The target is the ATPase component of an ABC-type molybdate transport system from Stappiaceae, and the sequence used here may represent a single domain of that protein.

Target sequence: MYDAKPLAAIRYGHGPEVDPALDAFIEQLQSLGVTMAGCVQRRTPDGGSCCPISHLEDLASGSHTRITQPLGPGSTGCRLDPGALANAAEDLSRQLEKQPDVLILSRFGRGEAEGRGFRPVIERAVELGIPVLTAVKKRYEPEWEDFSADMAADLPADVERLMNWLLSQLPNHRQNSSTEQATR

The starting design is a helical minibinder of 71 residues: FRLARKFFRLAEESVEIFAPVLLRRIRRGDGLTAEEIRRRVRNAARLALSWMLRAVDAYEEERRTGDGARA

Here is the predicted structure of the unmutated complex.
């Protein structure tokens, strides 16, 4: 009877492109009226900066928050904005208390692997029984596996498989359909 | 008929997700008006119909190319 997993991850670099499949899945959920909490990382072409601009798009509001800032003079590259990330995580935690149908996070990365960033948001969603979908880059797969243990399914970048996973997490899913008493 | 089956399954999954999600919102008393419910029903129906029509197109193409002989 243990056939559904409350966490799910799509693996970057393991076949079809993750971002298009995730975007298509989100669009279908929007069309179906599924309530979502979550953030999707978006990258904006910068044109002239050594620091590509990345934003988080909040899936509930559609608002964007810049999460990268250039390093100071004499340095190269960008750093993440820890204040912006902390604010986004706090906002998602408040959204979870309204019991959305699903939490979607487009990345499980270094902050999450180190116990920061959105990891507390994932933990809260699990406590509340809210299914979580994320995507994991290859370099953070060991940390994801240690964190998620046996609570995670591996999903391909395929909208039908993502929808099937979400269906398995709804109260009237296949596990409950074998006992009619569970569907009141 | 691999693509056709996949697209019919997507249509089915859309309906199977939509119904319990809508019912949960109604039970919570989230203030849905009849107009909002009609809009949600129309959007879900449009999505499922889109998948069904794509499934028909895939069925015709697979039959024409002989791929439908694969069970």
């Amino acid at each position: 009877m243990y056939d559904a997993k409350p966490l799910a991850a799509i693996r970057y670099g393991h076949g079809p492109e993750v971002d298009p499949a995730l975007d298509a899945f989100i669009e279908q959920l929007q069309s179906l009226g599924v309530t979502m909490a979550g953030c999707v990382q978006r990258r904006t072409p910068d044109g002239g900066s050594c620091c590509p601009i990345s934003h988080l798009e909040d899936l509930a509001s559609g608002s964007h928050t810049r999460i990268t800032q250039p390093l100071g003079p004499g340095s190269t590259g960008c750093r993440l904005d820890p204040g912006a990330l902390a604010n986004a995580a706090e906002d998602l935690s408040r959204q979870l208390e309204k019991q959305p149908d699903v939490l979607i996070l487009s990345r499980f990365g270094r902050g999450e692997a180190e116990g920061r960033g959105f990891r507390p948001v994932i933990e809260r969603a699990v406590e509340l029984g809210i299914p979580v979908l994320t995507a994991v880059k290859k370099r953070y797969e060991p940390e994801w596996e240690d964190f998620s243990a046996d609570m995670a399914a591996d999903l391909p970048a395929d909208v039908e498989r993502l929808m099937n996973w979400l269906l398995s997490q709804l109260p009237n899913h296949r596990q409950n359909s074998s006992t009619e008493q569970a569907t009141r | 008929f691999r693509l056709a089956r996949k697209f019919f399954r997507l249509a089915e999954e859309s309906v199977e997700i939509f119904a319990p999600v809508l019912l949960r919102r109604i039970r919570r008393g989230d203030g849905l008006t009849a107009e909002e419910i009609r809009r949600r029903v129309r959007n879900a129906a449009r999505l499922a119909l889109s998948w069904m029509l794509r499934a028909v197109d895939a069925y015709e193409e697979e039959r024409r190319t002989g791929d439908g002989a694969r069970a």

The site on the target is built from two helical segments and their neighbouring loops. One segment supplies Gln28, Ser31 and Leu32, and the other Val159, Glu160, Met163, Asn164, Leu166 and Leu167. The loops contribute Gly33, Val34, Thr35, Gln99, Asp101, Asp158 and Leu170. The surface thus has a nonpolar middle, with the acidic Asp158 and Glu160 at one end and Asp101 at the other. The binder lays its first helix along this surface, while its second helix approaches the segment around the target's Gln28. All structures and mutational effects described here come from computational assessment of the interface, and none has been measured experimentally.

The mutant L23P is predicted to bind far more weakly than the starting design. Leu23 lies in the binder's first helix and makes no persistent contact with the target, yet with proline in its place the complex can no longer be modelled with confidence. Proline lacks a backbone amide hydrogen and tends to bend helices, so the likely cause is distortion of the helix that presents most of the binding residues.

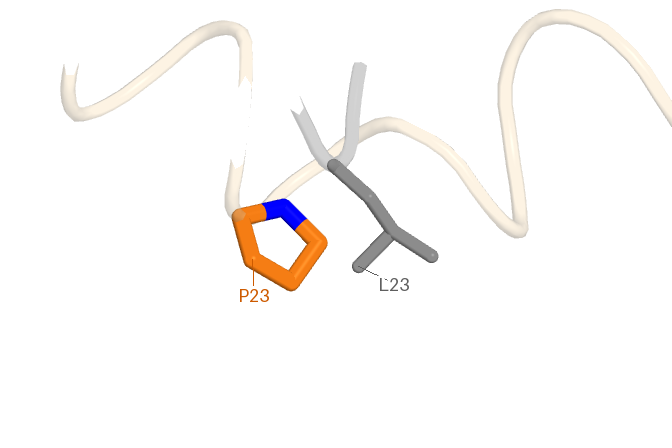
L23P overlaid on the earlier design's pose, with the old side chain in gray and the new one in orange; target residues, blue in the close-ups, are too distant to appear here. These views use one predicted model apiece and draw its polar contacts as dashes; the text counts only contacts that most of the models share.

With L10Q, predicted affinity is much lower. Leu10 of the first helix rests against the target's Val159 and Glu160, whereas the glutamine mutant finds no reliable binding mode. A polar amide is probably a poor substitute for leucine beside the valine, since it must shed water without an obvious hydrogen-bonding partner in return.

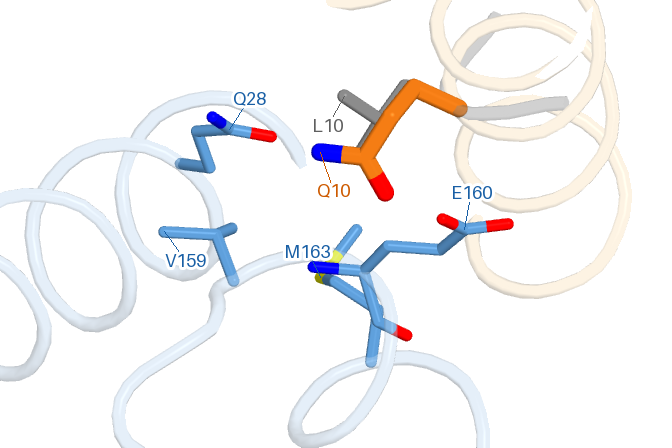
L10Q beside the target's Gln28, Val159, Glu160 and Met163.

K6E also underperforms in silico by a wide margin. Near the start of the first helix, Lys6 forms a salt bridge with the target's Asp158 and lies against Glu160. The mutation sets a carboxylate next to these acidic residues, and the resulting repulsion plausibly explains why no convincing complex is obtained.

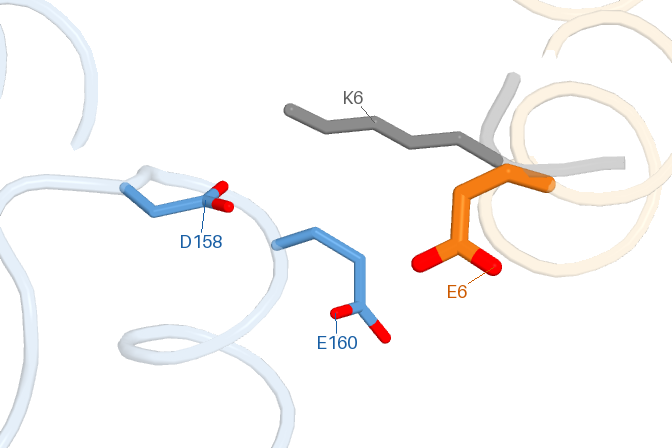
K6E superimposed on the earlier design's pose, with the target's Asp158 and Glu160.

The double mutant S14T+I17F is expected to bind far more weakly, and its placement on the target is uncertain. In the starting design, Ser14 touches the target's Leu32, and Ile17 sits in the nonpolar middle of the site among Leu32, Met163, Leu166, Leu167 and Leu170. Both replacements add bulk to this part of the first helix and may overcrowd it, although their separate effects are unknown.

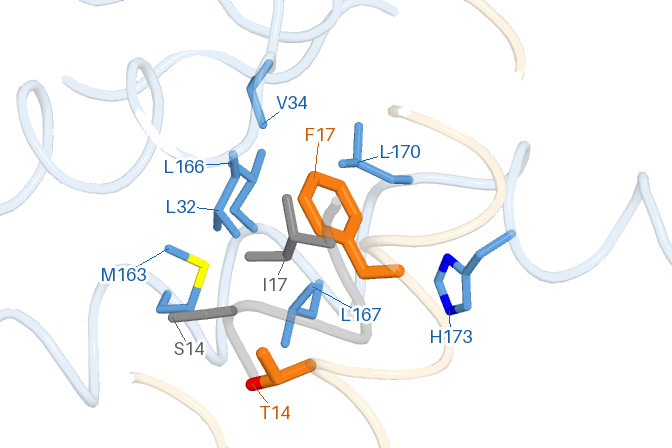
S14T+I17F with the target's Leu32, Val34, Met163, Leu166, Leu167 and Leu170.

R25H+L47N outperforms the starting design in silico by a large margin. In the first helix, Arg25 lies against the target's Thr35, while the replacing histidine forms a hydrogen bond with Asp101. In the second helix, Leu47 contacts the target's Gln28 and Leu32, while the asparagine hydrogen-bonds to Gln28 and touches Ser31. Each mutation offers a compact polar group to a polar partner at the rim of the site, but this mutant alone cannot apportion the gain. It becomes the best design so far, and both mutations are carried forward.

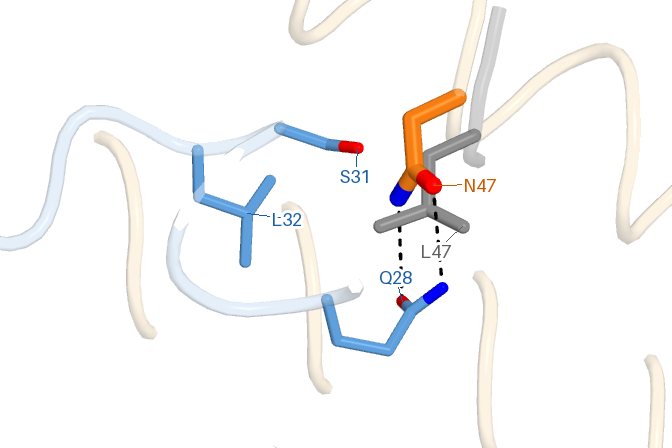
L47N next to the target's Gln28, Ser31 and Leu32.

On this new background, I17G gives a much lower predicted affinity and no well-defined complex. Glycine removes the side chain that fills the space between the target's Met163 and the surrounding leucines, and it also favors helices poorly. Either effect could contribute, but the result suggests that the binder's Ile17 is a principal hydrophobic anchor.

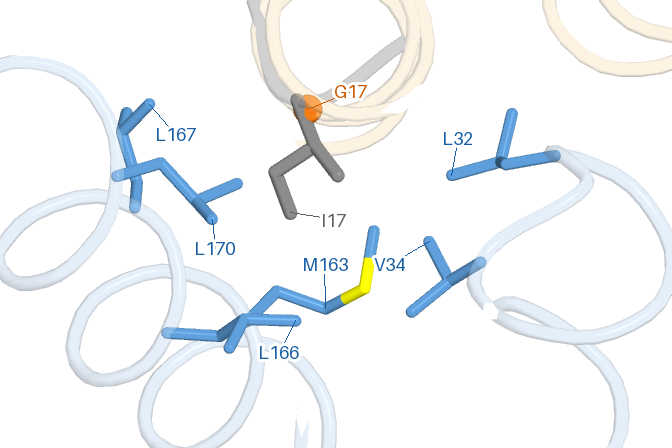
I17G placed on the earlier design's pose, among the target's Leu32, Val34, Met163, Leu166, Leu167 and Leu170.

V21W is predicted to bind far more weakly than the best design so far. Val21, one helical turn beyond Ile17, nestles against the target's Val34, Asp101 and Leu170. The tryptophan mutant cannot be positioned with confidence, presumably because its indole ring is too large for a space that accommodates valine.

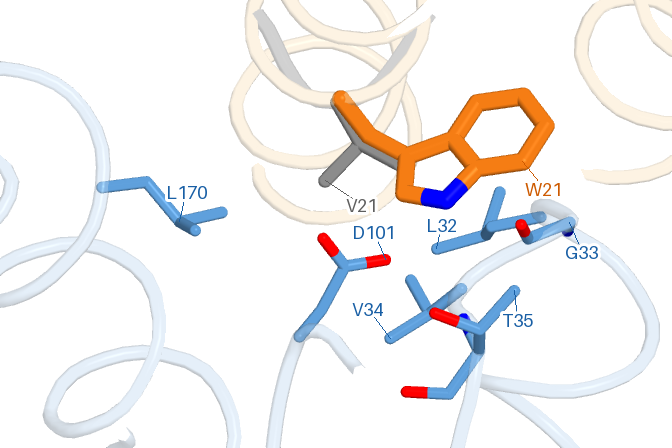
V21W overlaid on the earlier design's pose, near the target's Val34, Thr35, Asp101 and Leu170.

For L10Y+F18M, predicted affinity again falls steeply, and no dependable binding mode emerges. The mutant replaces both the leucine that meets the target's Val159 and Glu160 and the phenylalanine that covers the target's Leu32. Tyrosine may be too bulky and rigid for the first position, and methionine may cover Leu32 less well than an aromatic ring, but the loss cannot be assigned to either.

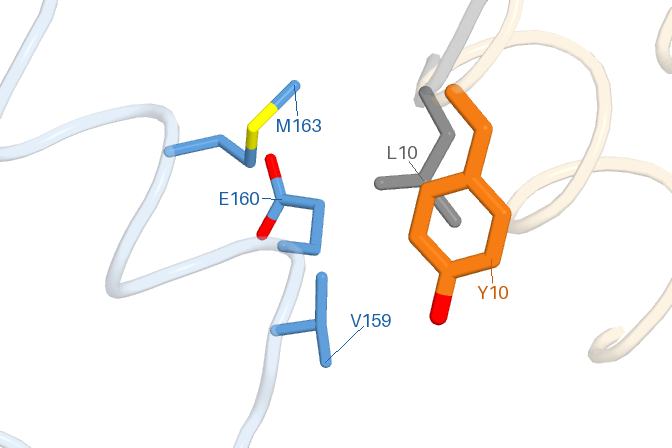
L10Y superimposed on the earlier design's pose, with the target's Val159, Glu160 and Met163.

L10I+R24T leaves predicted affinity essentially unchanged. Ile10 keeps the contact with the target's Glu160 and meets Met163 in place of Val159. Farther along the first helix, Thr24 gives up the salt bridge from Arg24 to the target's Asp101 and only grazes Pro171. The binder's Pro20 also settles against Leu170, while Val21 parts from Asp101. Unless opposing effects cancel, position 10 accepts another aliphatic residue of similar size and the Arg24 salt bridge is dispensable. Neither mutation is kept.

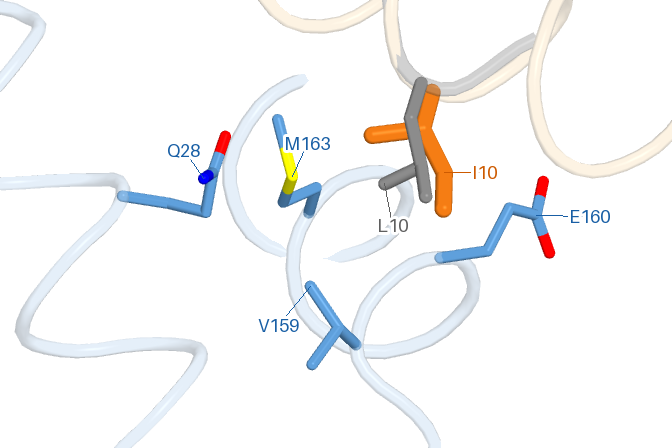
L10I with the target's Gln28, Val159, Glu160 and Met163.

The single mutant E13L is predicted to bind more tightly. Glu13 of the first helix lies against the target's Glu160, Met163 and Asn164, which brings like charges close together. Leucine touches the same residues without the charge, so it probably relieves repulsion from Glu160 while giving Met163 a more suitable neighbour. Nearby, the binder's Lys6 gains a salt bridge with Glu160 and Arg9 a hydrogen bond with Asn164, although Val21 loses contact with Asp101. E13L joins R25H+L47N in the best design so far.

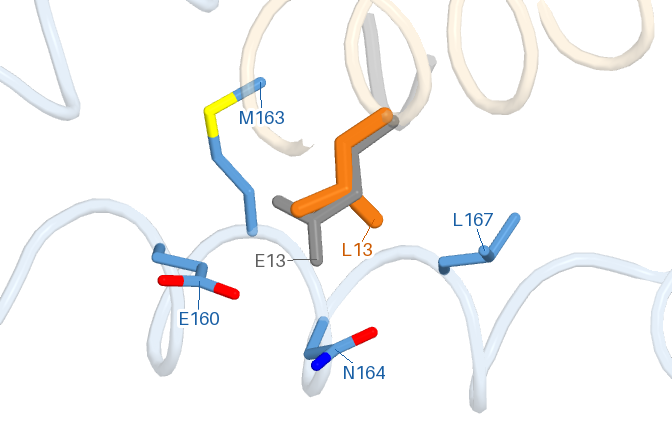
E13L facing the target's Glu160, Met163, Asn164 and Leu167.

L10R+H25Y underperforms this design in silico, even though both new side chains make additional contacts. Arg10 retains the leucine's partners, reaches the target's Gln28 and Met163, and forms a salt bridge with Glu160. Tyr25 keeps a hydrogen bond to Asp101 and adds packing and hydrogen bonds with Thr35, including its backbone. The binder's Ser14 also gains a hydrogen bond to Gln28, but in the second helix Asn47 loses its contact with Ser31 and Trp51 its packing against Gln28. These losses, or the cost of partly burying a charge, may outweigh the gains. The contacts do not settle the matter, and the mutant is set aside.

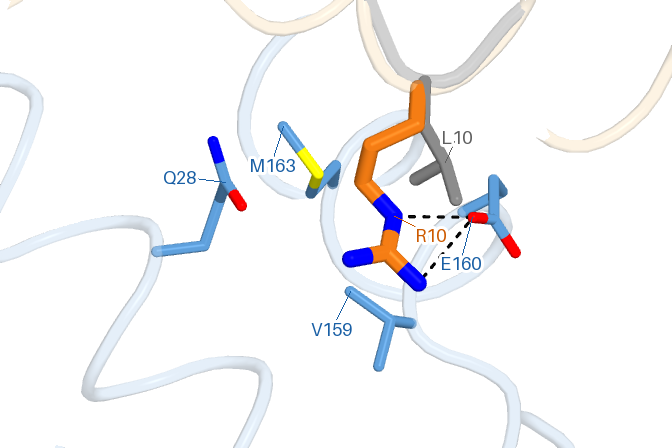
L10R among the target's Gln28, Val159, Glu160 and Met163.

P20R makes no appreciable difference to predicted affinity. Pro20 of the first helix only brushes the target's Leu170, whereas arginine lies along Leu167 and Leu170 and hydrogen-bonds to their backbone. The binder's Val21 and Leu23 also pick up contacts with Asp101 and His173, respectively. Such interactions at an exposed edge may barely repay the cost of ordering a flexible side chain, and proline is retained.

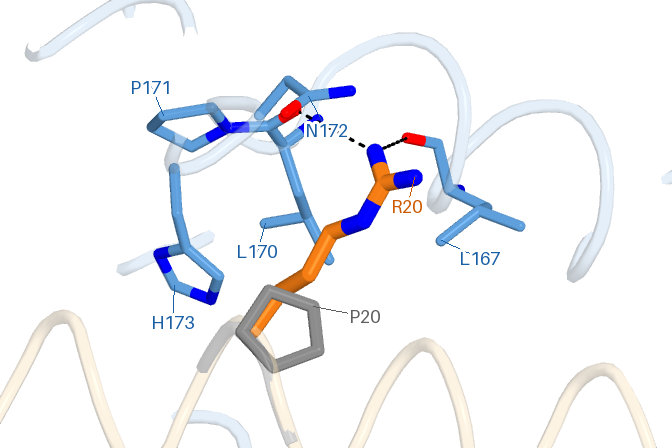
P20R beside the target's Leu167, Leu170, Pro171, Asn172 and His173.

K6S+N47L performs about as well in silico as the best design so far and is not adopted. Ser6 replaces the lysine's salt bridges to the target's Asp158 and Glu160 with a hydrogen bond to Glu160. Leu47 loses the hydrogen bond to Gln28 but fits against Gln28, Ser31 and Leu32, and the binder's Leu13 exchanges its contact with Glu160 for one with Leu167. Set beside K6E, this suggests that avoiding a negative charge at position 6 matters more than supplying a positive one.

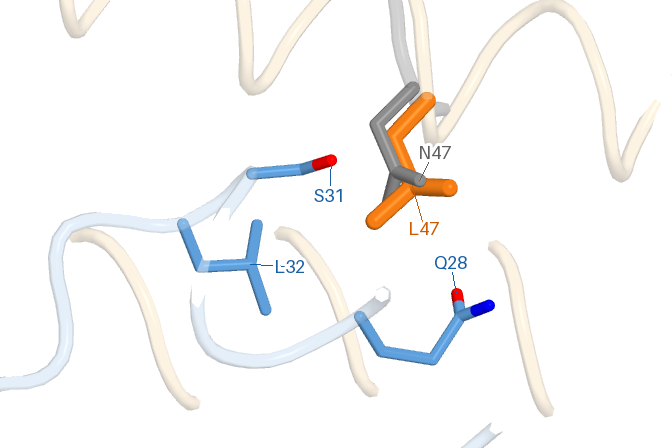
N47L, from K6S+N47L, with the target's Gln28, Ser31 and Leu32.

With A19E, predicted affinity stays about the same. Neither alanine nor glutamate at this position of the first helix engages the target consistently, so the added charge probably has little to act on. The binder's Pro20 gains contact with Leu170 and Ile17 loses contact with Leu166, with no evident net effect, and alanine is kept.

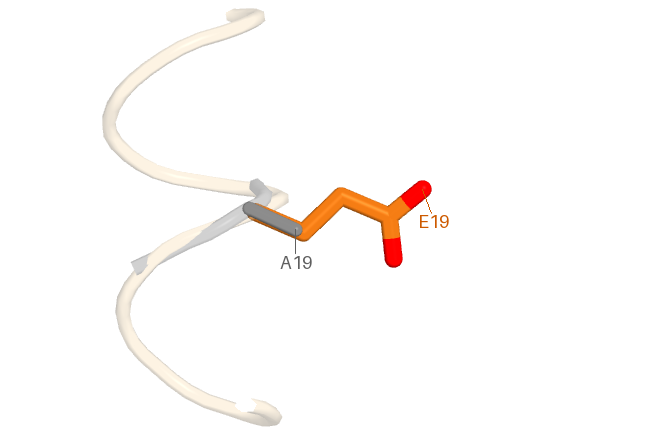
A19E, with no target residue near enough to be drawn.

N47L alone is predicted to bind about as tightly as the best design so far. Leucine again trades the asparagine's hydrogen bond to the target's Gln28 for broader packing across Gln28, Ser31 and Leu32. Because this reversion costs little, R25H is the likelier source of the earlier large gain, although the comparison is now made in the presence of E13L. It also implies that K6S is close to neutral. Asn47 stays in place.

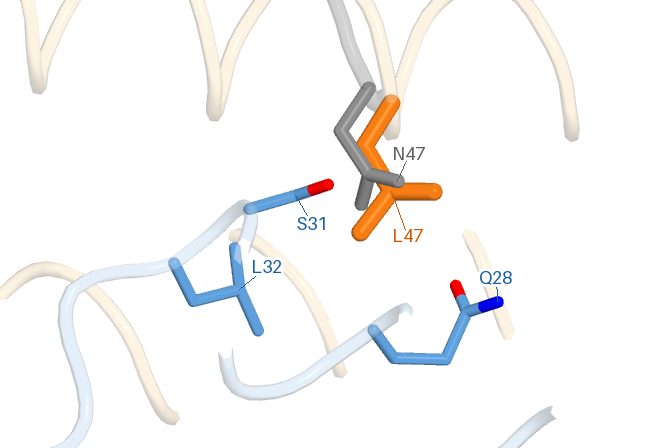
The single mutation N47L against the target's Gln28, Ser31 and Leu32.

For K6Y+E16Q, the computed outcome is likewise level with the best design so far. Tyr6 lies against the target's Asp158 and Glu160 and replaces the salt bridges with hydrogen bonds to Asp158 and the backbone of Glu160. Gln16 rests on Leu167 just as Glu16 does. Elsewhere, the binder's Arg9 gains a salt bridge with Glu160, which may compensate for the missing lysine, while Pro20 meets Leu170 and Ile17 parts from Leu166. A neutral hydrogen-bond donor again appears sufficient at position 6, but neither mutation is carried forward.

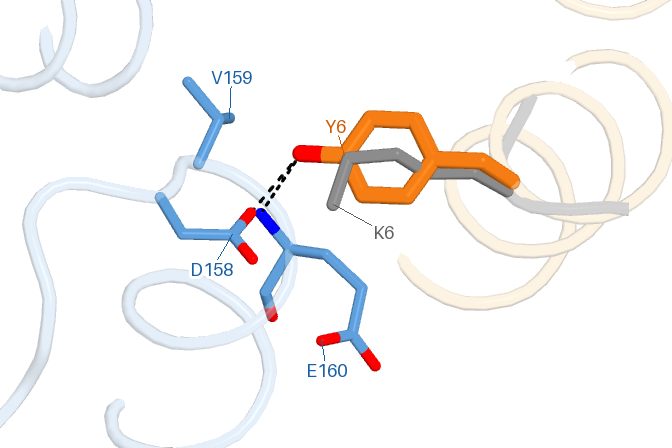
K6Y near the target's Asp158, Val159 and Glu160.

P20R+W51L neither raises nor lowers predicted affinity appreciably. Arg20 again extends over the target's Leu167 and Leu170, hydrogen-bonding to the backbone of Leu167. In the second helix, Trp51 both packs against and hydrogen-bonds to Gln28, whereas leucine scarcely reaches it. The binder's Val21 and His25 gain packing with Asp101 and Leu23 with His173, while Lys6 fits less closely against Glu160. Since P20R alone is neutral, the tryptophan's contacts seem to contribute little. The mutations are not retained.

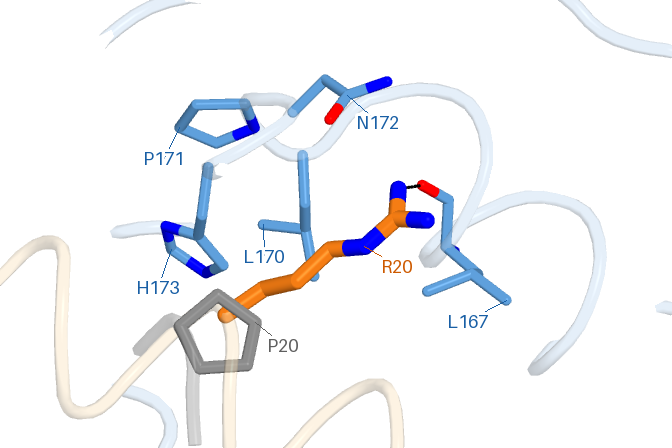
P20R, from P20R+W51L, with the target's Leu167, Leu170, Pro171, Asn172 and His173.

The best design overall is therefore E13L+R25H+L47N, which is predicted to bind far more tightly than the starting design and has a confidently modelled interface.

Final sequence: FRLARKFFRLAELSVEIFAPVLLRHIRRGDGLTAEEIRRRVRNAARNALSWMLRAVDAYEEERRTGDGARA

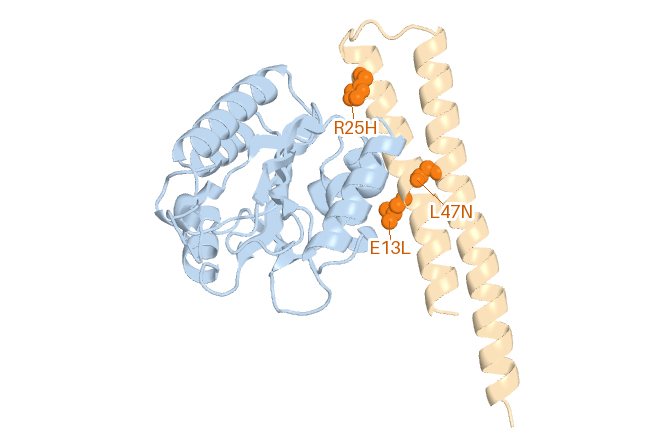
The whole final complex, with the target in pale blue, the binder in pale orange and the side chains that differ from the starting design as orange spheres.

Taken together, the predictions favor a binder whose first helix presents closely fitting nonpolar side chains to the middle of the site. Ile17 appears to anchor it among the target's Leu32, Met163, Leu166, Leu167 and Leu170, with a small residue such as valine at position 21 and leucine or isoleucine at position 10. Ser14 and Phe18, which meet the target's Leu32, are changed only in unfavorable double mutants and are most safely retained. Near the target's Asp158 and Glu160, the predictions favor leucine over glutamate at position 13 and accept lysine, serine or tyrosine at position 6. At the other end, a histidine at position 25 that hydrogen-bonds to Asp101 is the probable preference. Positions 16, 19, 20, 24, 47 and 51 tolerate the replacements tried, and extra contacts at the rim do not by themselves raise predicted affinity. The features to avoid are negative charge facing Asp158 and Glu160, glutamine at position 10, a cavity at position 17, added bulk in the closely packed centre, and a helix-breaking proline at position 23.